A phenylalanine on a loop of the target, the DNA repair protein methylated-DNA--protein-cysteine methyltransferase from Enterobacterales, marks the site where an 80-residue minibinder is modelled. All the structures and binding effects that follow, however plausible, are computed rather than measured.

Target sequence: MNYSQFKTPQGQMFILFDDSFVHGVYFDGQKYLPDFRQHQELNNHPVLERARQQLQAYFSGESDGFDFPLAVRGTPFQQAVWQALSEIPCGETCTYMAVALKVGNPKGVRAVAQAIGHNPWSVVIPCHRVIGSSGKLTGYAGGIDRKAWLLKREGADIPL

Starting binder: QGRGSLTARRDPRRDEVRLTFFLYVEPDGRLLFQARYPIDASEGERERALAHIREAIAGNADLERQFERLLGRAYARLAR

The binder's Leu31, Phe33 and Ala56 gather around that phenylalanine, Phe21. The binder's third strand pairs with the backbone of target Leu70 and Val72, while its first strand reaches Gln83 and Glu87 on a target helix. Each round alters the template, the best binder so far, and is judged against it.

With glutamate in place of Gly29, predicted binding improves. The glycine, on the third strand, only grazes target Val72, Arg73 and Gln79, whereas glutamate forms a salt bridge with Arg73. The adjoining binder loop also gains hydrogen bonds to target Gly74 and Gln79, so the charge pair may help seat it. This variant becomes the template.

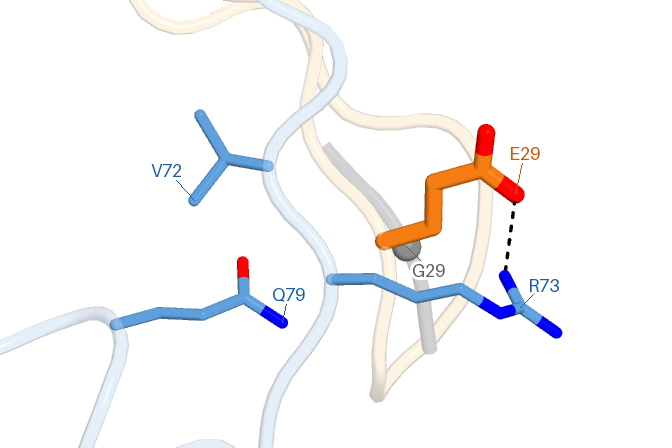
Glutamate in place of Gly29, with the old residue gray, the new one orange, and target Val72, Arg73 and Gln79 blue. Each close-up shows one of several predicted models, with close polar atoms joined by dashes; some don't hold up in repeat predictions, and the text doesn't count them.

The prediction for glutamine in place of Arg30 is impaired binding. Both residues pair with the backbone of target Val72, and both lie against target Gln79 and hydrogen-bond to it. The contacts leave the loss unexplained, and the template keeps its arginine.

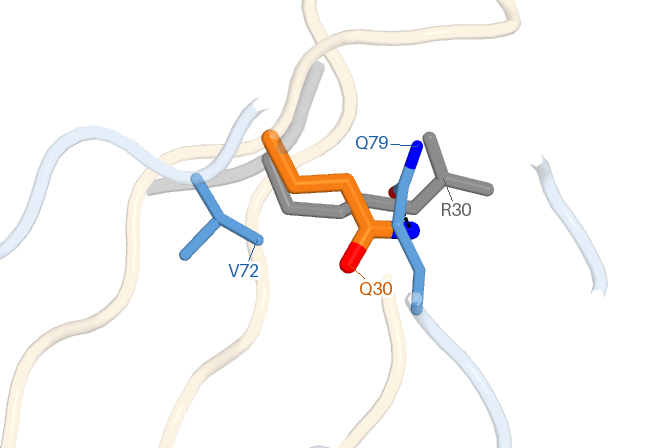
Glutamine in place of Arg30, beside target Val72 and Gln79.

Consider alanine in place of Leu32. It is predicted to hurt binding severely. Leucine joins the third strand to the backbone of target Leu70 and rests against both Leu70 and Val72; with alanine, the binder cannot be placed reliably. A methyl group is probably too small to cover this nonpolar patch, and leucine stays.

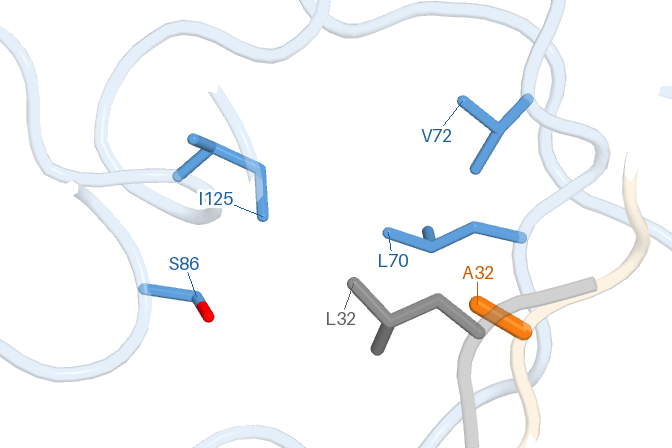
Alanine in place of Leu32, with target Leu70, Val72, Ser86 and Ile125.

Putting glutamine in place of Ser5, asparagine in place of Thr7 and methionine in place of Arg14 disfavors modelled binding. On the first strand, Gln5 preserves the hydrogen bond to target Gln83, but Asn7 loses the one to target Glu87. In the loop, uncharged Met14 gives up the salt bridge to target Asp64. Either loss could contribute, and none of the changes is kept.

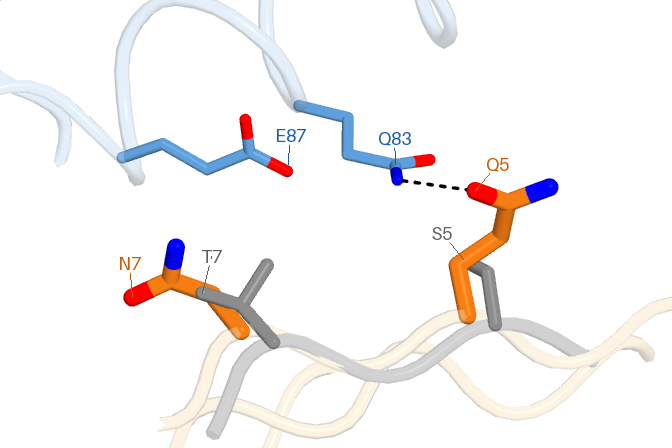
Asparagine in place of Thr7 and glutamine in place of Ser5, with target Gln83 and Glu87.

Computed binding with glycine in place of Asp28 remains comparable. This loop position still bonds to target Gly74, backbone to backbone, although it and the binder's Pro27 both lose hydrogen bonds to target Gln79. The aspartate side chain seems to add little here, but the template stands.

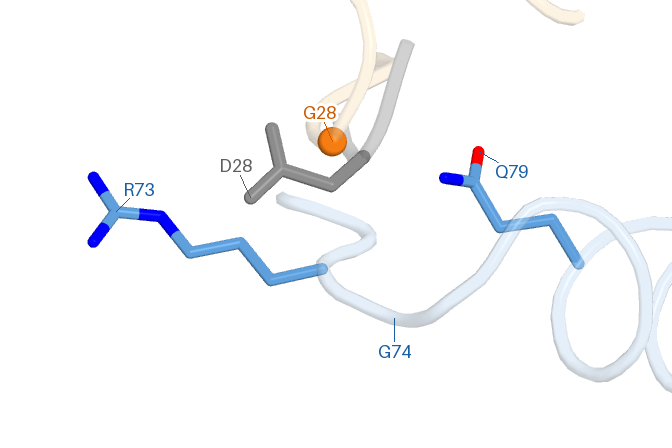
Glycine in place of Asp28, near target Arg73, Gly74 and Gln79.

Given valine in place of Arg9 and leucine in place of both Pro27 and Asp28, expected binding drops steeply. In the template, Arg9 leans on target Pro89, and the backbone of the two loop residues bonds to target Gln79 and Gly74. The variant has no dependable bound arrangement and is set aside. Losing proline may loosen the loop, though no change is tested alone.

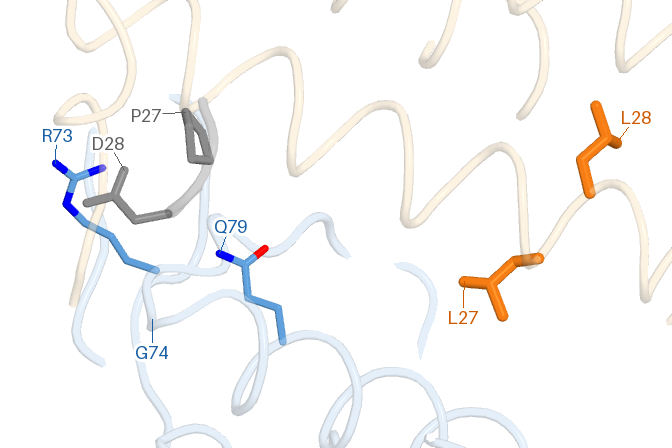
Leucine in place of both Pro27 and Asp28, laid onto the template's pose near target Arg73, Gly74 and Gln79.

With isoleucine in place of Thr20, predicted binding strengthens. Threonine, on the second strand, scarcely reaches target Ser86, while isoleucine settles against it, and the binder's Arg18 gains a hydrogen bond to that serine's backbone. Isoleucine retains the branched shape that suits a strand, and its extra length plausibly closes a gap. The change enters the template.

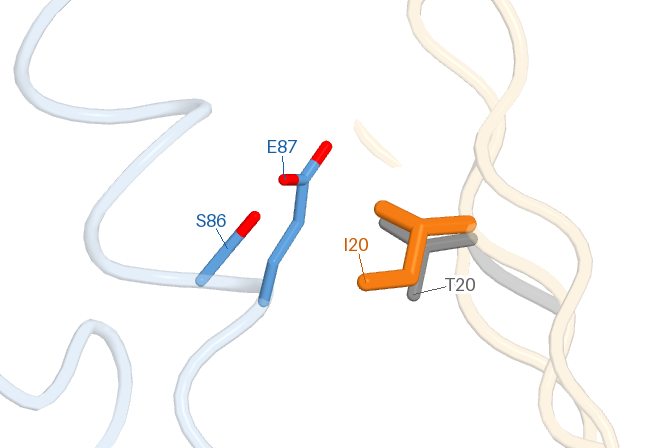
Isoleucine in place of Thr20, beside target Ser86 and Glu87.

For tyrosine in place of Asp28, phenylalanine in place of Arg30 and tyrosine in place of Leu32, the forecast is poorer binding. The backbone hydrogen bonds survive at all three positions, and Phe30 still lies against target Gln79. Tyr28 trades a salt bridge with target Arg73 for contact along Gly74 to Pro76, and Tyr32 exchanges target Val72 for Ser86. The added rings apparently fail to repay what is lost, and the template is unchanged.

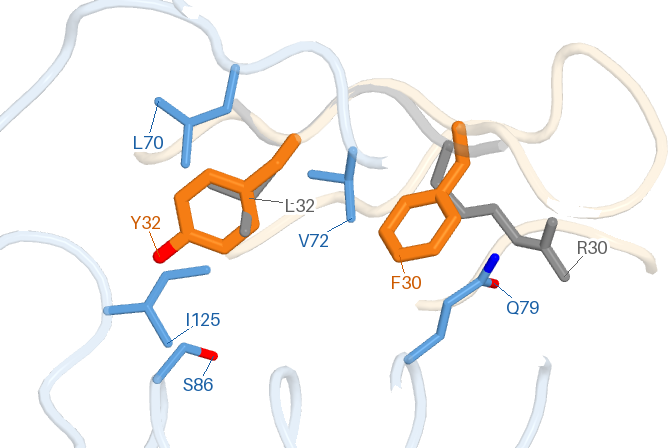
Tyrosine in place of Leu32 and phenylalanine in place of Arg30, with target Leu70, Val72, Gln79, Ser86 and Ile125.

Take phenylalanine in place of Arg14. It hurts computed binding. The ring can touch target Asp64 but cannot reproduce arginine's salt bridge, and the binder's Ile20 also slips away from target Ser86. As with methionine earlier, the likely trouble is a nonpolar group facing a carboxylate. Arginine is retained.

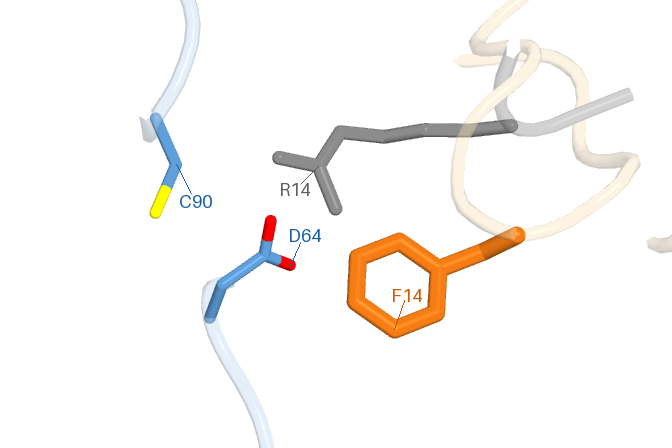
Phenylalanine in place of Arg14, near target Asp64 and Cys90.

Isoleucine in place of Asp28, together with proline in place of Leu31, strongly disfavors predicted binding. The template's Asp28 engages target Arg73 and Gly74, and its Leu31 covers target Phe21 and Ala71. No trustworthy complex emerges for the variant, which is dropped. Proline lacks an amide hydrogen and fits strands poorly, making it the likelier cause, though the isoleucine may share the blame.

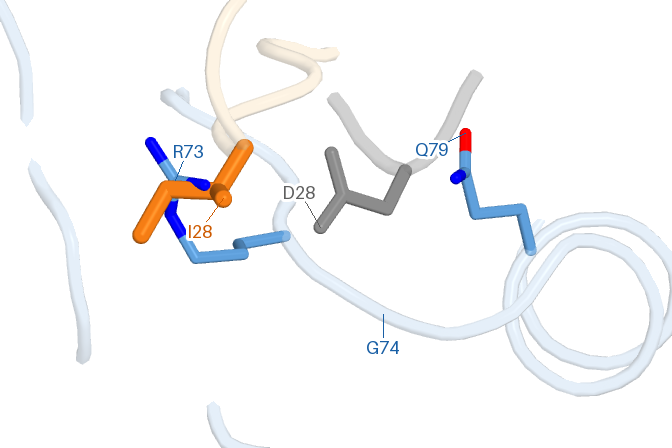
Isoleucine in place of Asp28, laid onto the template's pose near target Arg73, Gly74 and Gln79.

Modelled binding improves after lysine is put in place of Tyr24 and alanine in place of Arg30. Tyrosine, on the second strand, has no lasting contact with the target, but lysine donates a hydrogen bond to target Gln79. Alanine gives up arginine's contact with that glutamine while keeping the backbone pairing with target Val72. The smaller residue may make room for the lysine, and the two are carried forward together.

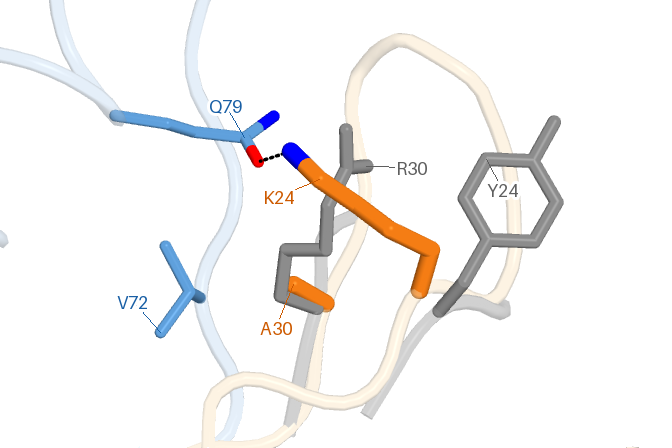
Alanine in place of Arg30 and lysine in place of Tyr24, with target Val72 and Gln79.

Given histidine in place of Arg18, expected binding stays level. The shorter side chain, on the second strand, loses the hydrogen bond to the backbone of target Ser86. Meanwhile the binder's Arg14 gains one to the backbone of target Cys90, which may compensate. The template remains as it is.

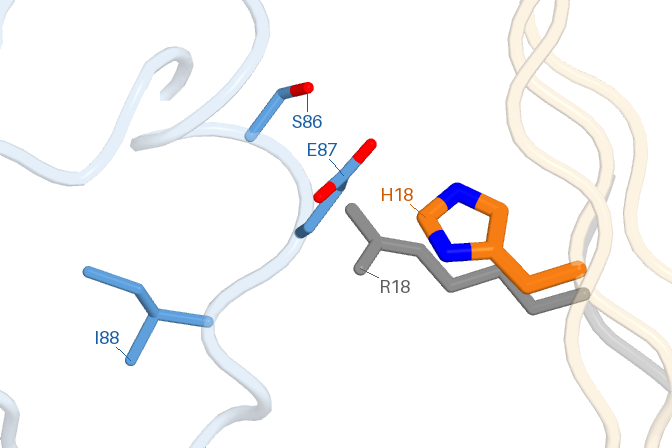
Histidine in place of Arg18, beside target Ser86, Glu87 and Ile88.

With serine in place of Thr7, histidine in place of Arg18 and phenylalanine in place of Leu32, predicted binding improves. Phe32 holds on to target Leu70 and extends to Ser86 and Ile125. Ser7 still touches target Glu87 but without a hydrogen bond, and His18 only brushes target Ser86. Since histidine alone is neutral, fuller packing by the ring is an attractive explanation, although its effect cannot be separated from the serine's. All three join the template.

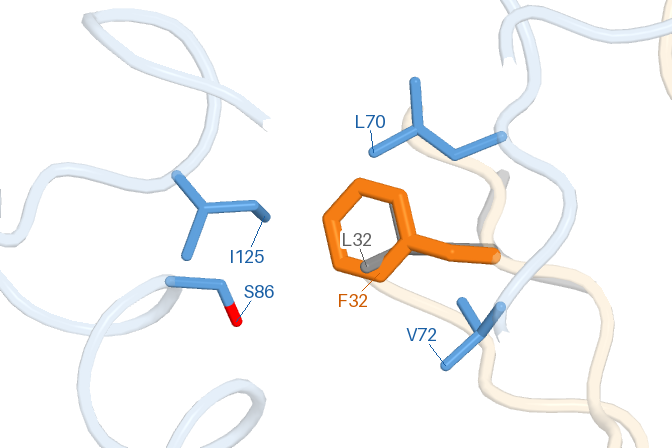
Phenylalanine in place of Leu32, with target Leu70, Val72, Ser86 and Ile125.

The prediction for threonine in place of Ser7 and glycine in place of Ala30 is weaker binding. Threonine regains the hydrogen bond to target Glu87, and glycine still pairs with target Val72. However, the binder's Lys24 loses its bond to target Gln79, and its Phe22 shifts from target Gln83 to Gln79. Glycine's flexibility may unsettle the strand, but the round does not isolate it. Neither change is kept.

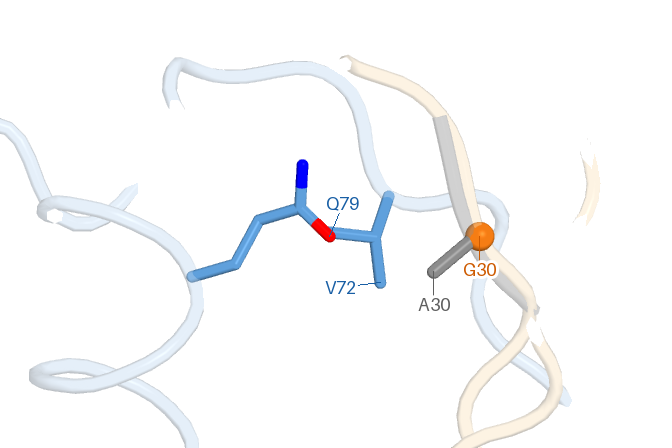
Glycine in place of Ala30, beside target Val72 and Gln79.

Now consider histidine in place of Ile20, tyrosine in place of Phe32 and methionine in place of Phe33. Together they greatly hurt computed binding. Histidine forfeits isoleucine's close fit against target Ser86 and Glu87, and methionine keeps target Pro69 but loses Phe21. Tyrosine has the same partners as phenylalanine, though its hydroxyl could be costly to bury. Thinner packing in two places probably contributes, and the template stands.

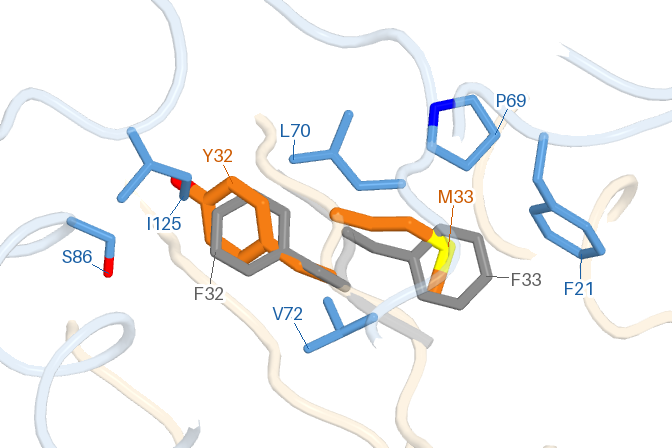
Tyrosine in place of Phe32 and methionine in place of Phe33, with target Phe21, Pro69, Leu70, Val72, Ser86 and Ile125.

Methionine in place of Leu6, on the first strand, has a neutral influence on predicted binding. Either side chain merely skims target Gln83, so there seems little for this exchange to affect. A new salt bridge between the binder's Arg9 and target Glu92 brings no evident gain, and leucine stays.

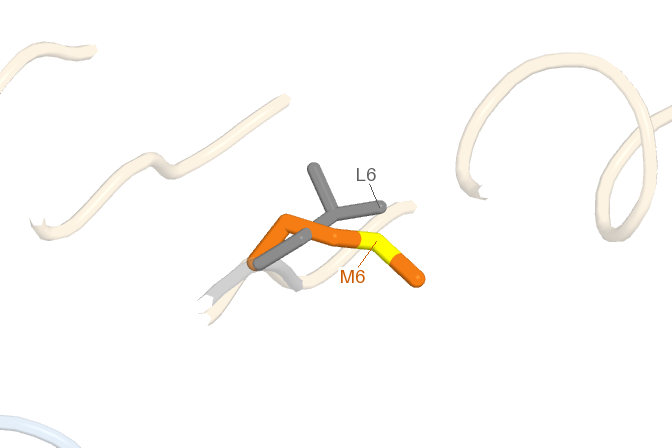
Methionine in place of Leu6, with no target residue near enough to be drawn.

Modelled binding deteriorates with leucine in place of Arg13, serine in place of His18 and alanine in place of Phe33. None of the new residues holds a steady contact with the target. Arg13 and His18 are already marginal, whereas Phe33 lies against target Phe21 and Pro69, so removing its ring is the most plausible of the three causes. The changes are not adopted.

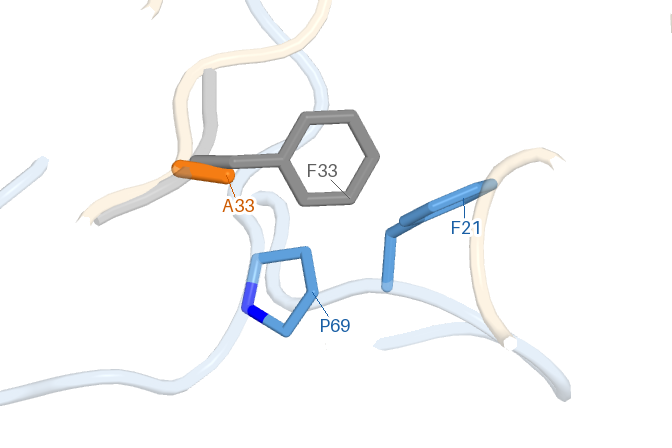
Alanine in place of Phe33, near target Phe21 and Pro69.

The best design of the series is therefore the template formed in the thirteenth round, which is predicted to bind far better than the start and has a confidently modelled interface. It differs from the start by Ser7, His18, Ile20, Lys24, Glu29, Ala30 and Phe32.

Final binder: QGRGSLSARRDPRRDEVHLIFFLKVEPDEALFFQARYPIDASEGERERALAHIREAIAGNADLERQFERLLGRAYARLAR

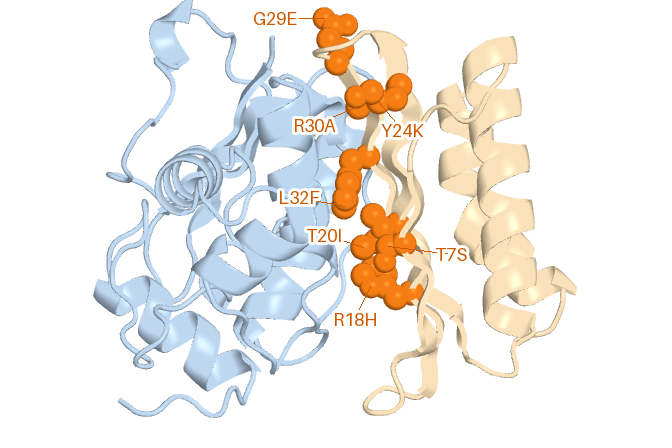
The whole final complex, with the target pale blue, the binder pale orange and the side chains that differ from the start as orange spheres.

For this target, the predictions favor a binder strand that pairs through positions 30 and 32 with the backbone of target Val72 and Leu70 and carries substantial nonpolar side chains. Phenylalanine at 32 spans target Leu70, Ser86 and Ile125, while leucine at 31 and phenylalanine at 33 meet target Phe21. On the neighboring strand, isoleucine at 20 extends the packing to the target helix.

Around that core, they favor complementary polar groups: glutamate at 29 for target Arg73, arginine at 14 for target Asp64, and lysine at 24 for target Gln79, accompanied by alanine at 30. Binder positions 6, 18 and 28 each tolerate the one change tested alone. The predictions argue against alanine at 32, glutamine at 30 and a nonpolar residue at 14. Less directly, because the evidence comes from combined changes, they also discourage proline or glycine at positions 31 and 30 respectively, bulky nonpolar residues in the loop before that strand, and loss of the ring at 33.